Client: The target is the uncharacterized Dictyostelium discoideum protein DDB_G0275933: MSKPRQSTLDPEDKKYLEIPDSEVVLPAAVDSYLRQKLKDQSLKECSSHVAAFADCSKDKYISVVWECRELQQLMKNCLVEYTTSERLIGMKREWVDASKKRIYEKRLQKELESKEPTPKK

The starting antibody Fv, with heavy (HC) and light (LC) chains each numbered sequentially, is: VH: QVQLVQSGAEVKKPGSSVKVSCKASGYTFSNRTISWVRQAPGQGLEWMGRILIKLGSTNYAQKFQGRVTITADKSTSTAYMELSSLRSEDTAVYYCARWNGWLPSADGEHYWGQGTTVTVSS VL: QSVLTQPPSASGTPGQRVTISCSGSSSNIGFGDVNWYQQLPGTAPKLLIYDNDKRIRGVPDRFSGSKSGTSASLAISGLQSEDEADYYCAAEDIIFTEYVFGGGIKLTVL

The predicted pose of the binder on its target:
């Protein structure tokens, strides 16, 4: 039985993934941005629960504490269940892989520029 | 000598698309990156995106993602920028530039086209 | 508003030293290198300073760049009438993987 031919991308398209993770630094600014993005996504994912609590709490004052308690808990549970470390790890992986592509393309551009003749003068 | 010559001025209606060309000469076209930068009347510079021509790899500013497409034709040494779903605030001068990437060259400069005026009016 | 912040204008008299500022964040100026562009009226911009402090060939040594933390500066000593132009700082932003410009500063030579 011959091995089936793999359907693969052009090796040049994926060569940047050979860059080790150790060569990519994830700065604190990126980490903070990704955490905020995950929080924003959770608010969108849980938007029906957020809307239900907001509607319940509308025009209430002190009574919101007990009249809307179950809806508040459902909203909080949704937000906590969405904001997992696994999702954050996946977002960091995507950023690292995109950074490898940026690094690879900068190295290639640097190499290509060094091959051009020095301009006269 | 390095030269970038852009297509002529265009007048467009809102909702349409524009495609600006940038013909390069005087260097190895596929060994460099072309960037597109625009400037609205009386405004500052906006970077729109770039193409690493060797790989055909593009990178777009978030503001233009989904509306801009940058391409290159190696056989004619010409880069293109297409902007769709035009609005009046897209009225600007559009520049192509050969970006000296990571290494400064001996001449050092980014080389710029002459600019293409795109006017979007109803 | 522009990602990098520059004052809208500055002025000086011939022979003075003028410093042009640029403020960014840890994802752009704080992470990587700053470039400076000059734009004379009615012309395309040209690169003056790359990698924070390196002058492009042909740029007079009275132009100097510097960077500290998330801020960058372009200094012009011995100001001349021909230096009247718009000046832009620029850097890569690593969050969005894009190039960003300052809003530009109009330098007037009195």
């Amino acid at each position: 039985m011959s091995k089936p031919r793999q359907s693969t991308l052009d090796p040049e398209d994926k060569k940047y993934l050979e860059i080790p993770d150790s060569e990519v630094v994830l700065p604190a600014a990126v980490d903070s941005y990704l955490r905020q993005k995950l929080k924003d996504q959770s608010l969108k994912e849980c938007s029906s629960h957020v809307a239900a609590f907001a509607d319940c709490s509308k025009d209430k004052y002190i009574s919101v504490v007990w009249e809307c308690r179950e809806l508040q808990q459902l909203m909080k549970n949704c937000l906590v269940e969405y904001t997992t470390s696994e999702r954050l790890i996946g977002m960091k992986r995507e950023w690292v892989d995109a950074s490898k592509k940026r690094i690879y393309e900068k190295r290639l551009q640097k190499e290509l520029e060094s091959k051009e003749p020095t301009p006269k003068k | 000598q390095v030269q970038l010559v852009q297509s002529g001025a265009e007048v467009k209606k809102p909702g349409s698309s524009v495609k600006v060309s940038c013909k390069a000469s005087g260097y190895t076209f596929s060994n460099r990156t072309i960037s597109w930068v625009r400037q609205a009347p009386g405004q500052g510079l906006e970077w729109m995106g770039r193409i690493l021509i060797k790989l055909g790899s593009t990178n777009y500013a978030q503001k233009f993602q989904g509306r801009v497409t940058i391409t290159a034709d190696k056989s004619t040494s010409t880069a293109y920028m297409e902007l769709s779903s035009l609005r009046s605030e897209d009225t600007a001068v559009y520049y192509c530039a050969r970006w000296n990437g990571w290494l400064p060259s001996a001449d050092g400069e980014h080389y710029w086209g002459q600019g293409t005026t795109v006017t979007v009016s109803s | 508003q522009s990602v990098l912040t520059q004052p809208p204008s500055a002025s000086g008299t011939p022979g003075q030293r003028v410093t042009i500022s640029c403020s960014g964040s840890s994802s752009n100026i704080g992470f990587g290198d700053v470039n400076w562009y000059q734009q004379l009226p009615g012309t395309a911009p040209k690169l003056l300073i790359y990698d924070n402090d390196k002058r492009i060939r042909g740029v007079p040594d009275r132009f100097s760049g510097s960077k500290s933390g998330t801020s960058a500066s372009l200094a012009i000593s011995g100001l001349q009438s021909e230096d009247e132009a718009d000046y832009y700082c620029a850097a890569e932003d690593i969050i969005f993987t894009e190039y960003v410009f300052g809003g530009g500063i109009k330098l007037t030579v009195l």

Consultant: Every structure and outcome here is a computed prediction, with no experiment to confirm it.

Client: HC T28 grazes target E116, and HC T33 hydrogen-bonds to target Q109. Should HC T28→H with HC T33→Q be considered a gain-of-binding mutant?

Consultant: No, predicted binding is neutral, so the start remains the current lead. In a shifted pose, the histidine contacts target E116 and P117, while the glutamine loses the bond to Q109. These changes may offset each other.

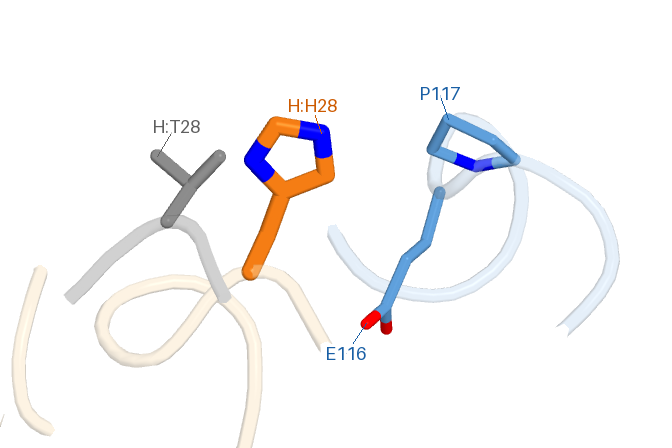
HC T28→H beside target E116 and P117, with the old side chain gray, the new one orange and target residues blue. In every panel, a dashed line is a polar contact in that particular model; the discussion ignores those that don't recur across predictions.

Client: HC N31 and HC K54 both touch target L112, and the former's backbone bonds to target Q109. Which binds more tightly, HC N31→G with HC K54→V or the current lead?

Consultant: Neither; they are predicted to be equivalent. The pose shifts and glycine keeps only faint contact, but valine meets target L108 and L112, which may compensate.

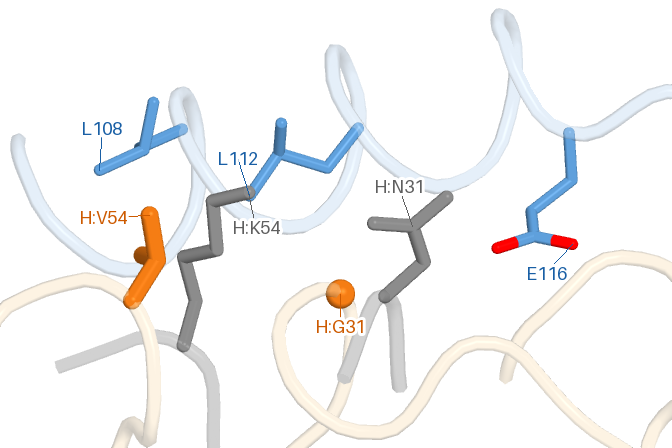
HC N31→G and HC K54→V with target L108, L112 and E116.

Client: HC T33 bonds to target Q109, LC E92 forms a salt bridge with target K106, and LC F96 rests on target Y33. I need a binder at least as good as the current lead. Does combining HC T33→N, LC E92→W and LC F96→W clear that bar?

Consultant: No, it is predicted to fall far short, and no reliable pose emerges. Losing a charge pair while adding two bulky rings could be responsible, but no single substitution can be blamed.

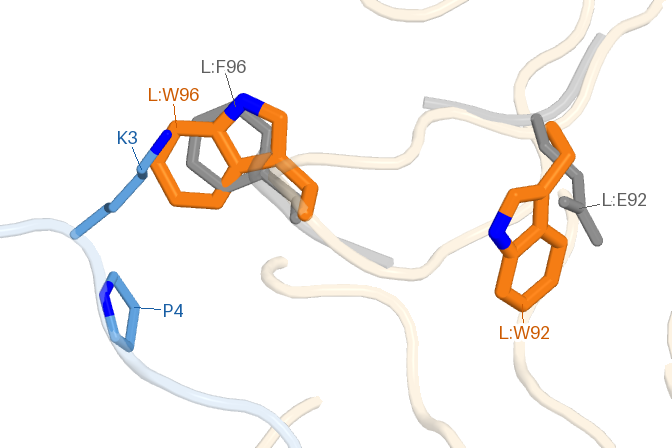
LC F96→W and LC E92→W near target K3 and P4, with the old binder overlaid on the new pose.

Client: LC F31 lies against target P27. Weaker or stronger with LC F31→T?

Consultant: Neither, in the prediction. Threonine makes no lasting contact, suggesting that the ring's contact with proline is dispensable.

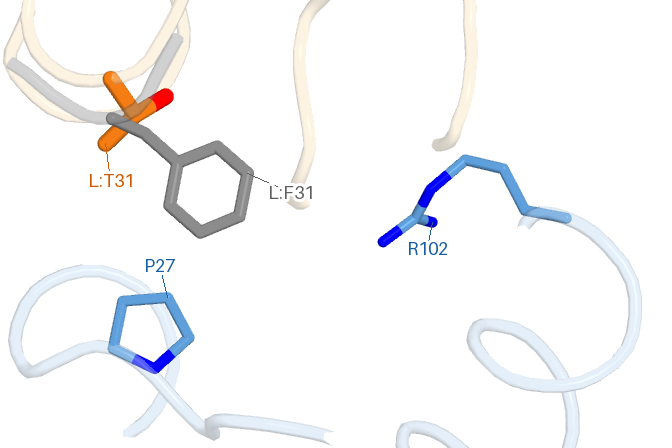
LC F31→T with target P27 and R102.

Client: HC L103 brushes target K110 and E113, while LC R57 has no stable contact. Is binding preserved with HC L103→S and LC R57→W?

Consultant: No, predicted binding is reduced. Neither new residue engages the target, and the pose shifts. The local contacts don't explain the loss.

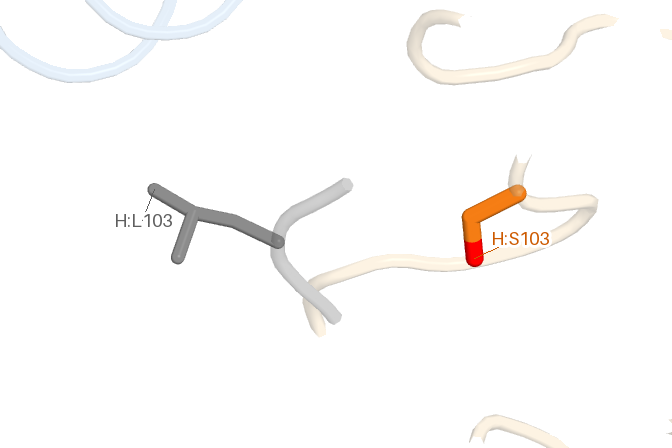
HC L103→S, with the old binder overlaid on the new pose and no target residue near enough to draw.

Client: HC D107 touches target P119, LC R57 has no steady partner, and LC I95 sits against target V30 and Y33. Do HC D107→N, LC R57→D and LC I95→M together gain binding?

Consultant: No, modelled binding is neutral. The aspartate pairs with target K121 and methionine adds target A29 and W95, but asparagine loosens the contact with P119. The gains and losses may balance.

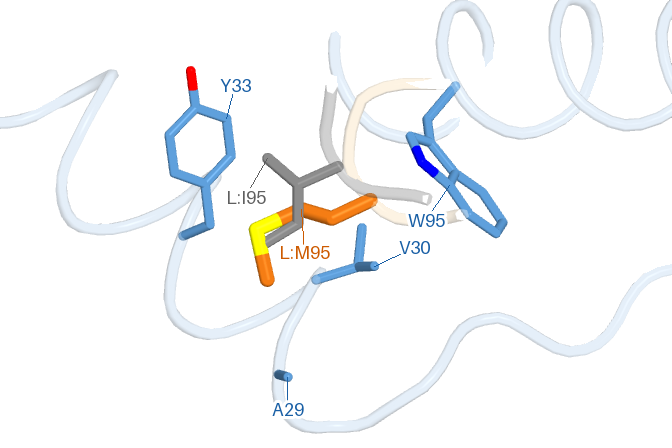
LC I95→M among target A29, V30, Y33 and W95.

Client: HC W102 leans on target K106. Which binds more tightly, the HC W102→R mutant or the current lead?

Consultant: They look equivalent in the prediction. Arginine sits near the like charge of target K110, a cost that new contacts elsewhere may offset.

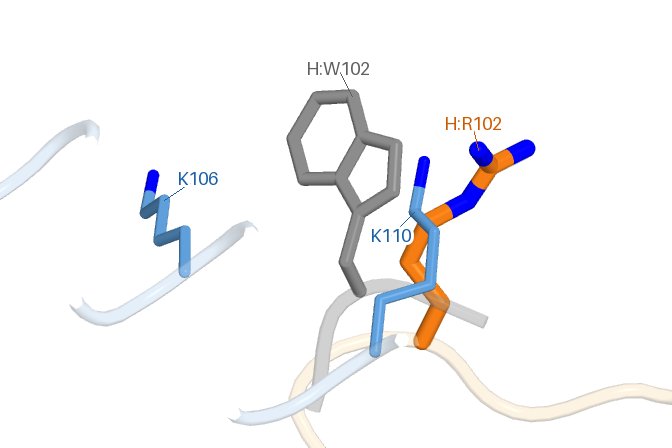
HC W102→R with target K106 and K110.

Client: HC K54 touches target L112, and HC W102 touches target K106. Does HC K54→Y with HC W102→N at least match the current lead?

Consultant: Yes, it is predicted to surpass it slightly, and it becomes the current lead. Tyrosine keeps the L112 contact, asparagine only skims K106, and HC R50 gains a salt bridge with target E105. That bridge may help, though the two substitutions' effects can't be separated.

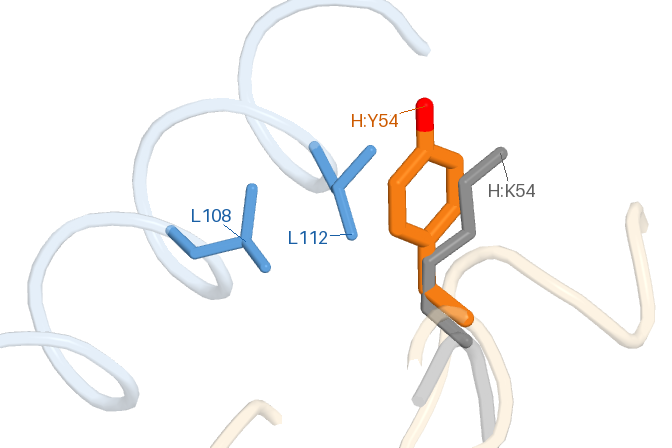
HC K54→Y beside target L108 and L112.

Client: HC G101, in CDR-H3, bonds through its backbone to target E113. Weaker or stronger with HC G101→E?

Consultant: Stronger, by prediction, making this the current lead. The pose shifts, and glutamate keeps the backbone bond while adding a salt bridge to target K106 and contacts with target Q109 and K110. An acidic side chain probably suits this lysine-bearing stretch of helix.

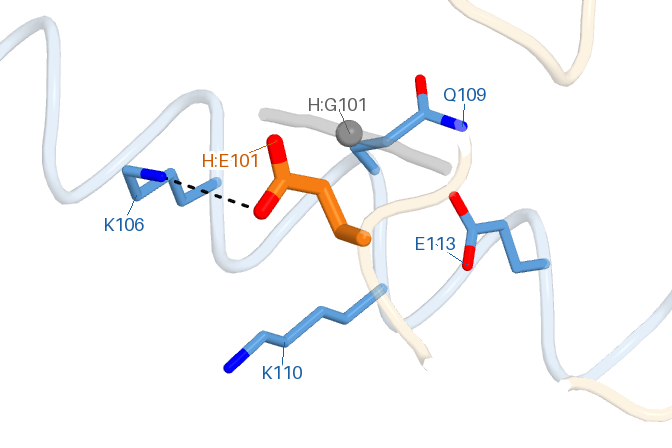
HC G101→E with target K106, Q109, K110 and E113, the old binder overlaid on the new pose.

Client: HC L52 contacts target E105 and Q109, and HC E101 now pairs with target K106. Is binding preserved with HC L52→T and HC E101→Q?

Consultant: No, it is expected to drop. Threonine hydrogen-bonds to E105, and glutamine keeps the glutamate's contacts except the salt bridge. That points to the charge mattering, although losing leucine's nonpolar bulk may also hurt.

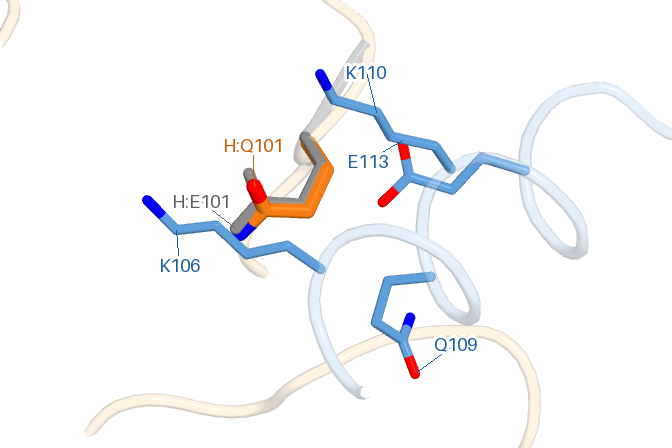
HC E101→Q with target K106, Q109, K110 and E113.

Client: HC A106 just reaches target T118. Is HC A106→L a gain-of-binding mutant?

Consultant: No, computed binding is neutral. Leucine makes fuller contact with T118, but this region near the target's end may be too mobile to reward it.

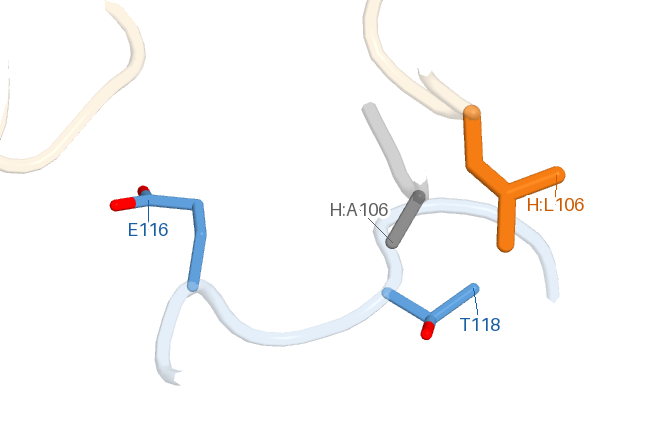
HC A106→L near target E116 and T118.

Client: LC F96 rests on target Y33. Which binds more tightly, LC F96→V or the current lead?

Consultant: Neither, as modelled. Valine loses that contact, so the aromatic pairing apparently contributes little.

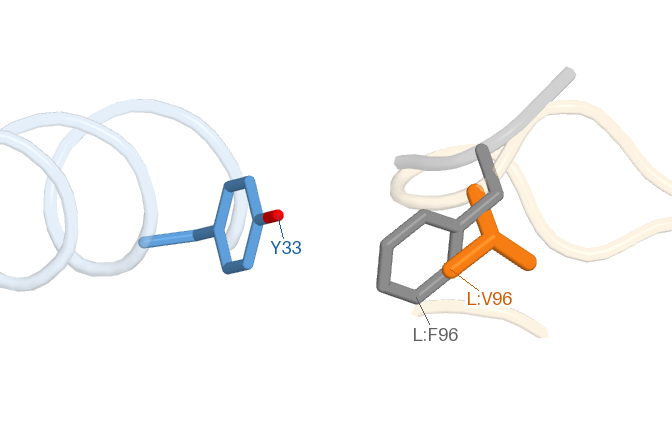
LC F96→V with target Y33.

Client: HC T28 now hydrogen-bonds to target E116, and HC N31 contacts target Q109 and L112. Is HC T28→R with HC N31→Y at least as good as the current lead?

Consultant: Yes, it is predicted to match it, without replacing it. Both new side chains lie against E116, but the threonine's hydrogen bonds disappear, as do those from HC T33 to target Q109. Added packing may make up for them.

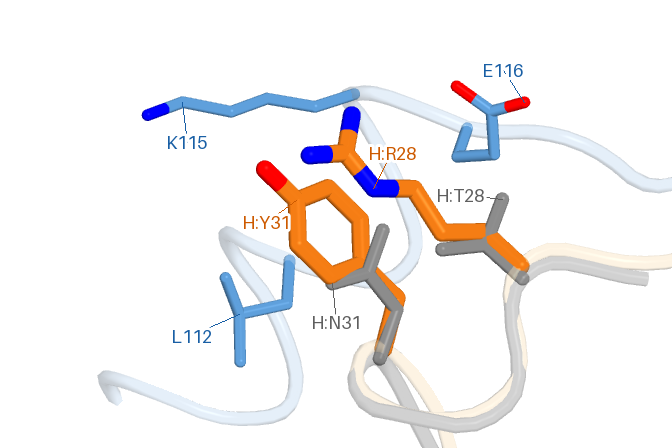
HC N31→Y and HC T28→R with target L112, K115 and E116.

Client: HC L52 touches target E105 and Q109, HC Y54 covers target L108 and L112, and LC T97 grazes target R102. Weaker or stronger with HC L52→F, HC Y54→K and LC T97→F?

Consultant: Stronger in the prediction, so this becomes the current lead. HC F52 adds target L108, while the restored HC K54 keeps only L112. In CDR-L3, LC F97 spreads across target W95, A98, S99 and R102. The two rings plausibly cover more of the helix, but no substitution can be credited alone.

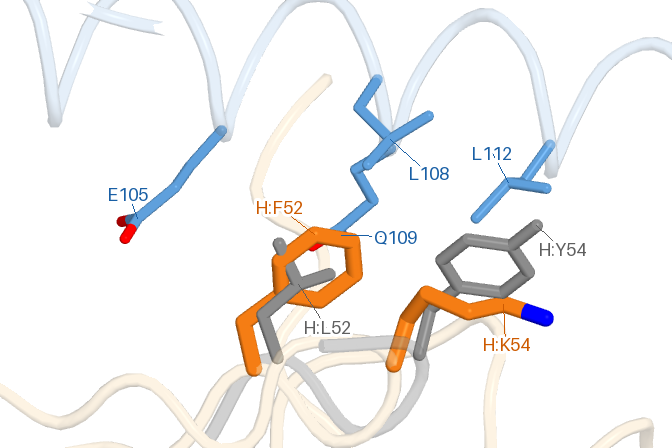
HC L52→F and HC Y54→K with target E105, L108, Q109 and L112.

Client: HC N31 now contacts target L112 and E116, LC F31 touches target P27, and LC F97 covers that helical patch. Is binding preserved with HC N31→R, LC F31→Y and LC F97→D?

Consultant: No, modelled binding is reduced. In a shifted pose, arginine reaches target Q109, L112 and K115, and tyrosine stays on P27. Aspartate trades the ring's broad packing for a salt bridge with target R102. That trade is a likely cause, though the other substitutions may contribute.

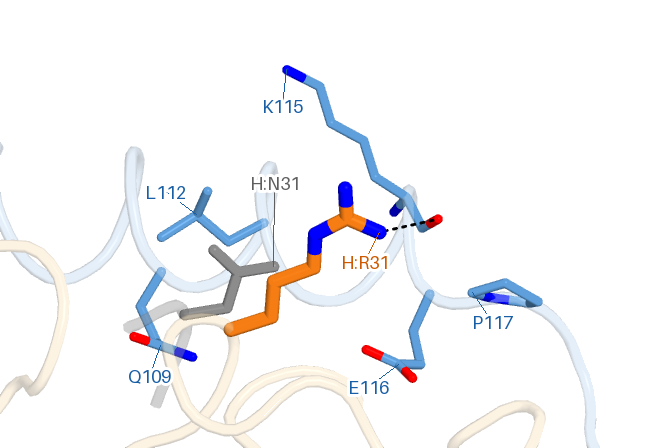
HC N31→R with target Q109, L112, K115, E116 and P117.

Client: Which design comes out best overall?

Consultant: The one carrying HC L52→F, HC G101→E, HC W102→N and LC T97→F. It is predicted to bind far better than the start, with moderate confidence in the interface. Its sequence is: VH: QVQLVQSGAEVKKPGSSVKVSCKASGYTFSNRTISWVRQAPGQGLEWMGRIFIKLGSTNYAQKFQGRVTITADKSTSTAYMELSSLRSEDTAVYYCARWNENLPSADGEHYWGQGTTVTVSS VL: QSVLTQPPSASGTPGQRVTISCSGSSSNIGFGDVNWYQQLPGTAPKLLIYDNDKRIRGVPDRFSGSKSGTSASLAISGLQSEDEADYYCAAEDIIFFEYVFGGGIKLTVL

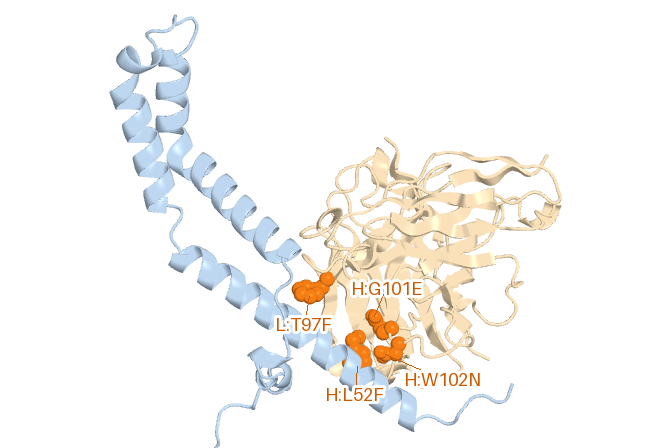
The whole final complex, with the target pale blue, the binder pale orange and side chains that differ from the start as orange spheres.

Client: What does this target want from a binder?

Consultant: The predictions favor covering the target's helical face from W95 to E113. The clearest preference is glutamate at HC 101, the only substitution that helps when made alone. In the final model it pairs with target R102, while LC E92 pairs with both target R102 and K106.

Phenylalanines at HC 52 and LC 97 and asparagine at HC 102 are favored too, although each arrives alongside other changes. Around them, HC T33 and HC S57 hydrogen-bond to target Q109 and E105, and HC R32 pairs with target E113 and E116. Nonpolar HC L55 covers target Y104 and L108, while LC I94 and LC I95 cover target P27, V30, Y33 and W95.

LC 31 and LC 96 tolerate smaller side chains, and extra contacts with the target's tail bring no clear gain. On the evidence of combined substitutions only, the predictions disfavor removing the acids at HC 101 or LC 92, and placing small polar or acidic residues where HC F52, HC L103 and LC F97 supply nonpolar bulk.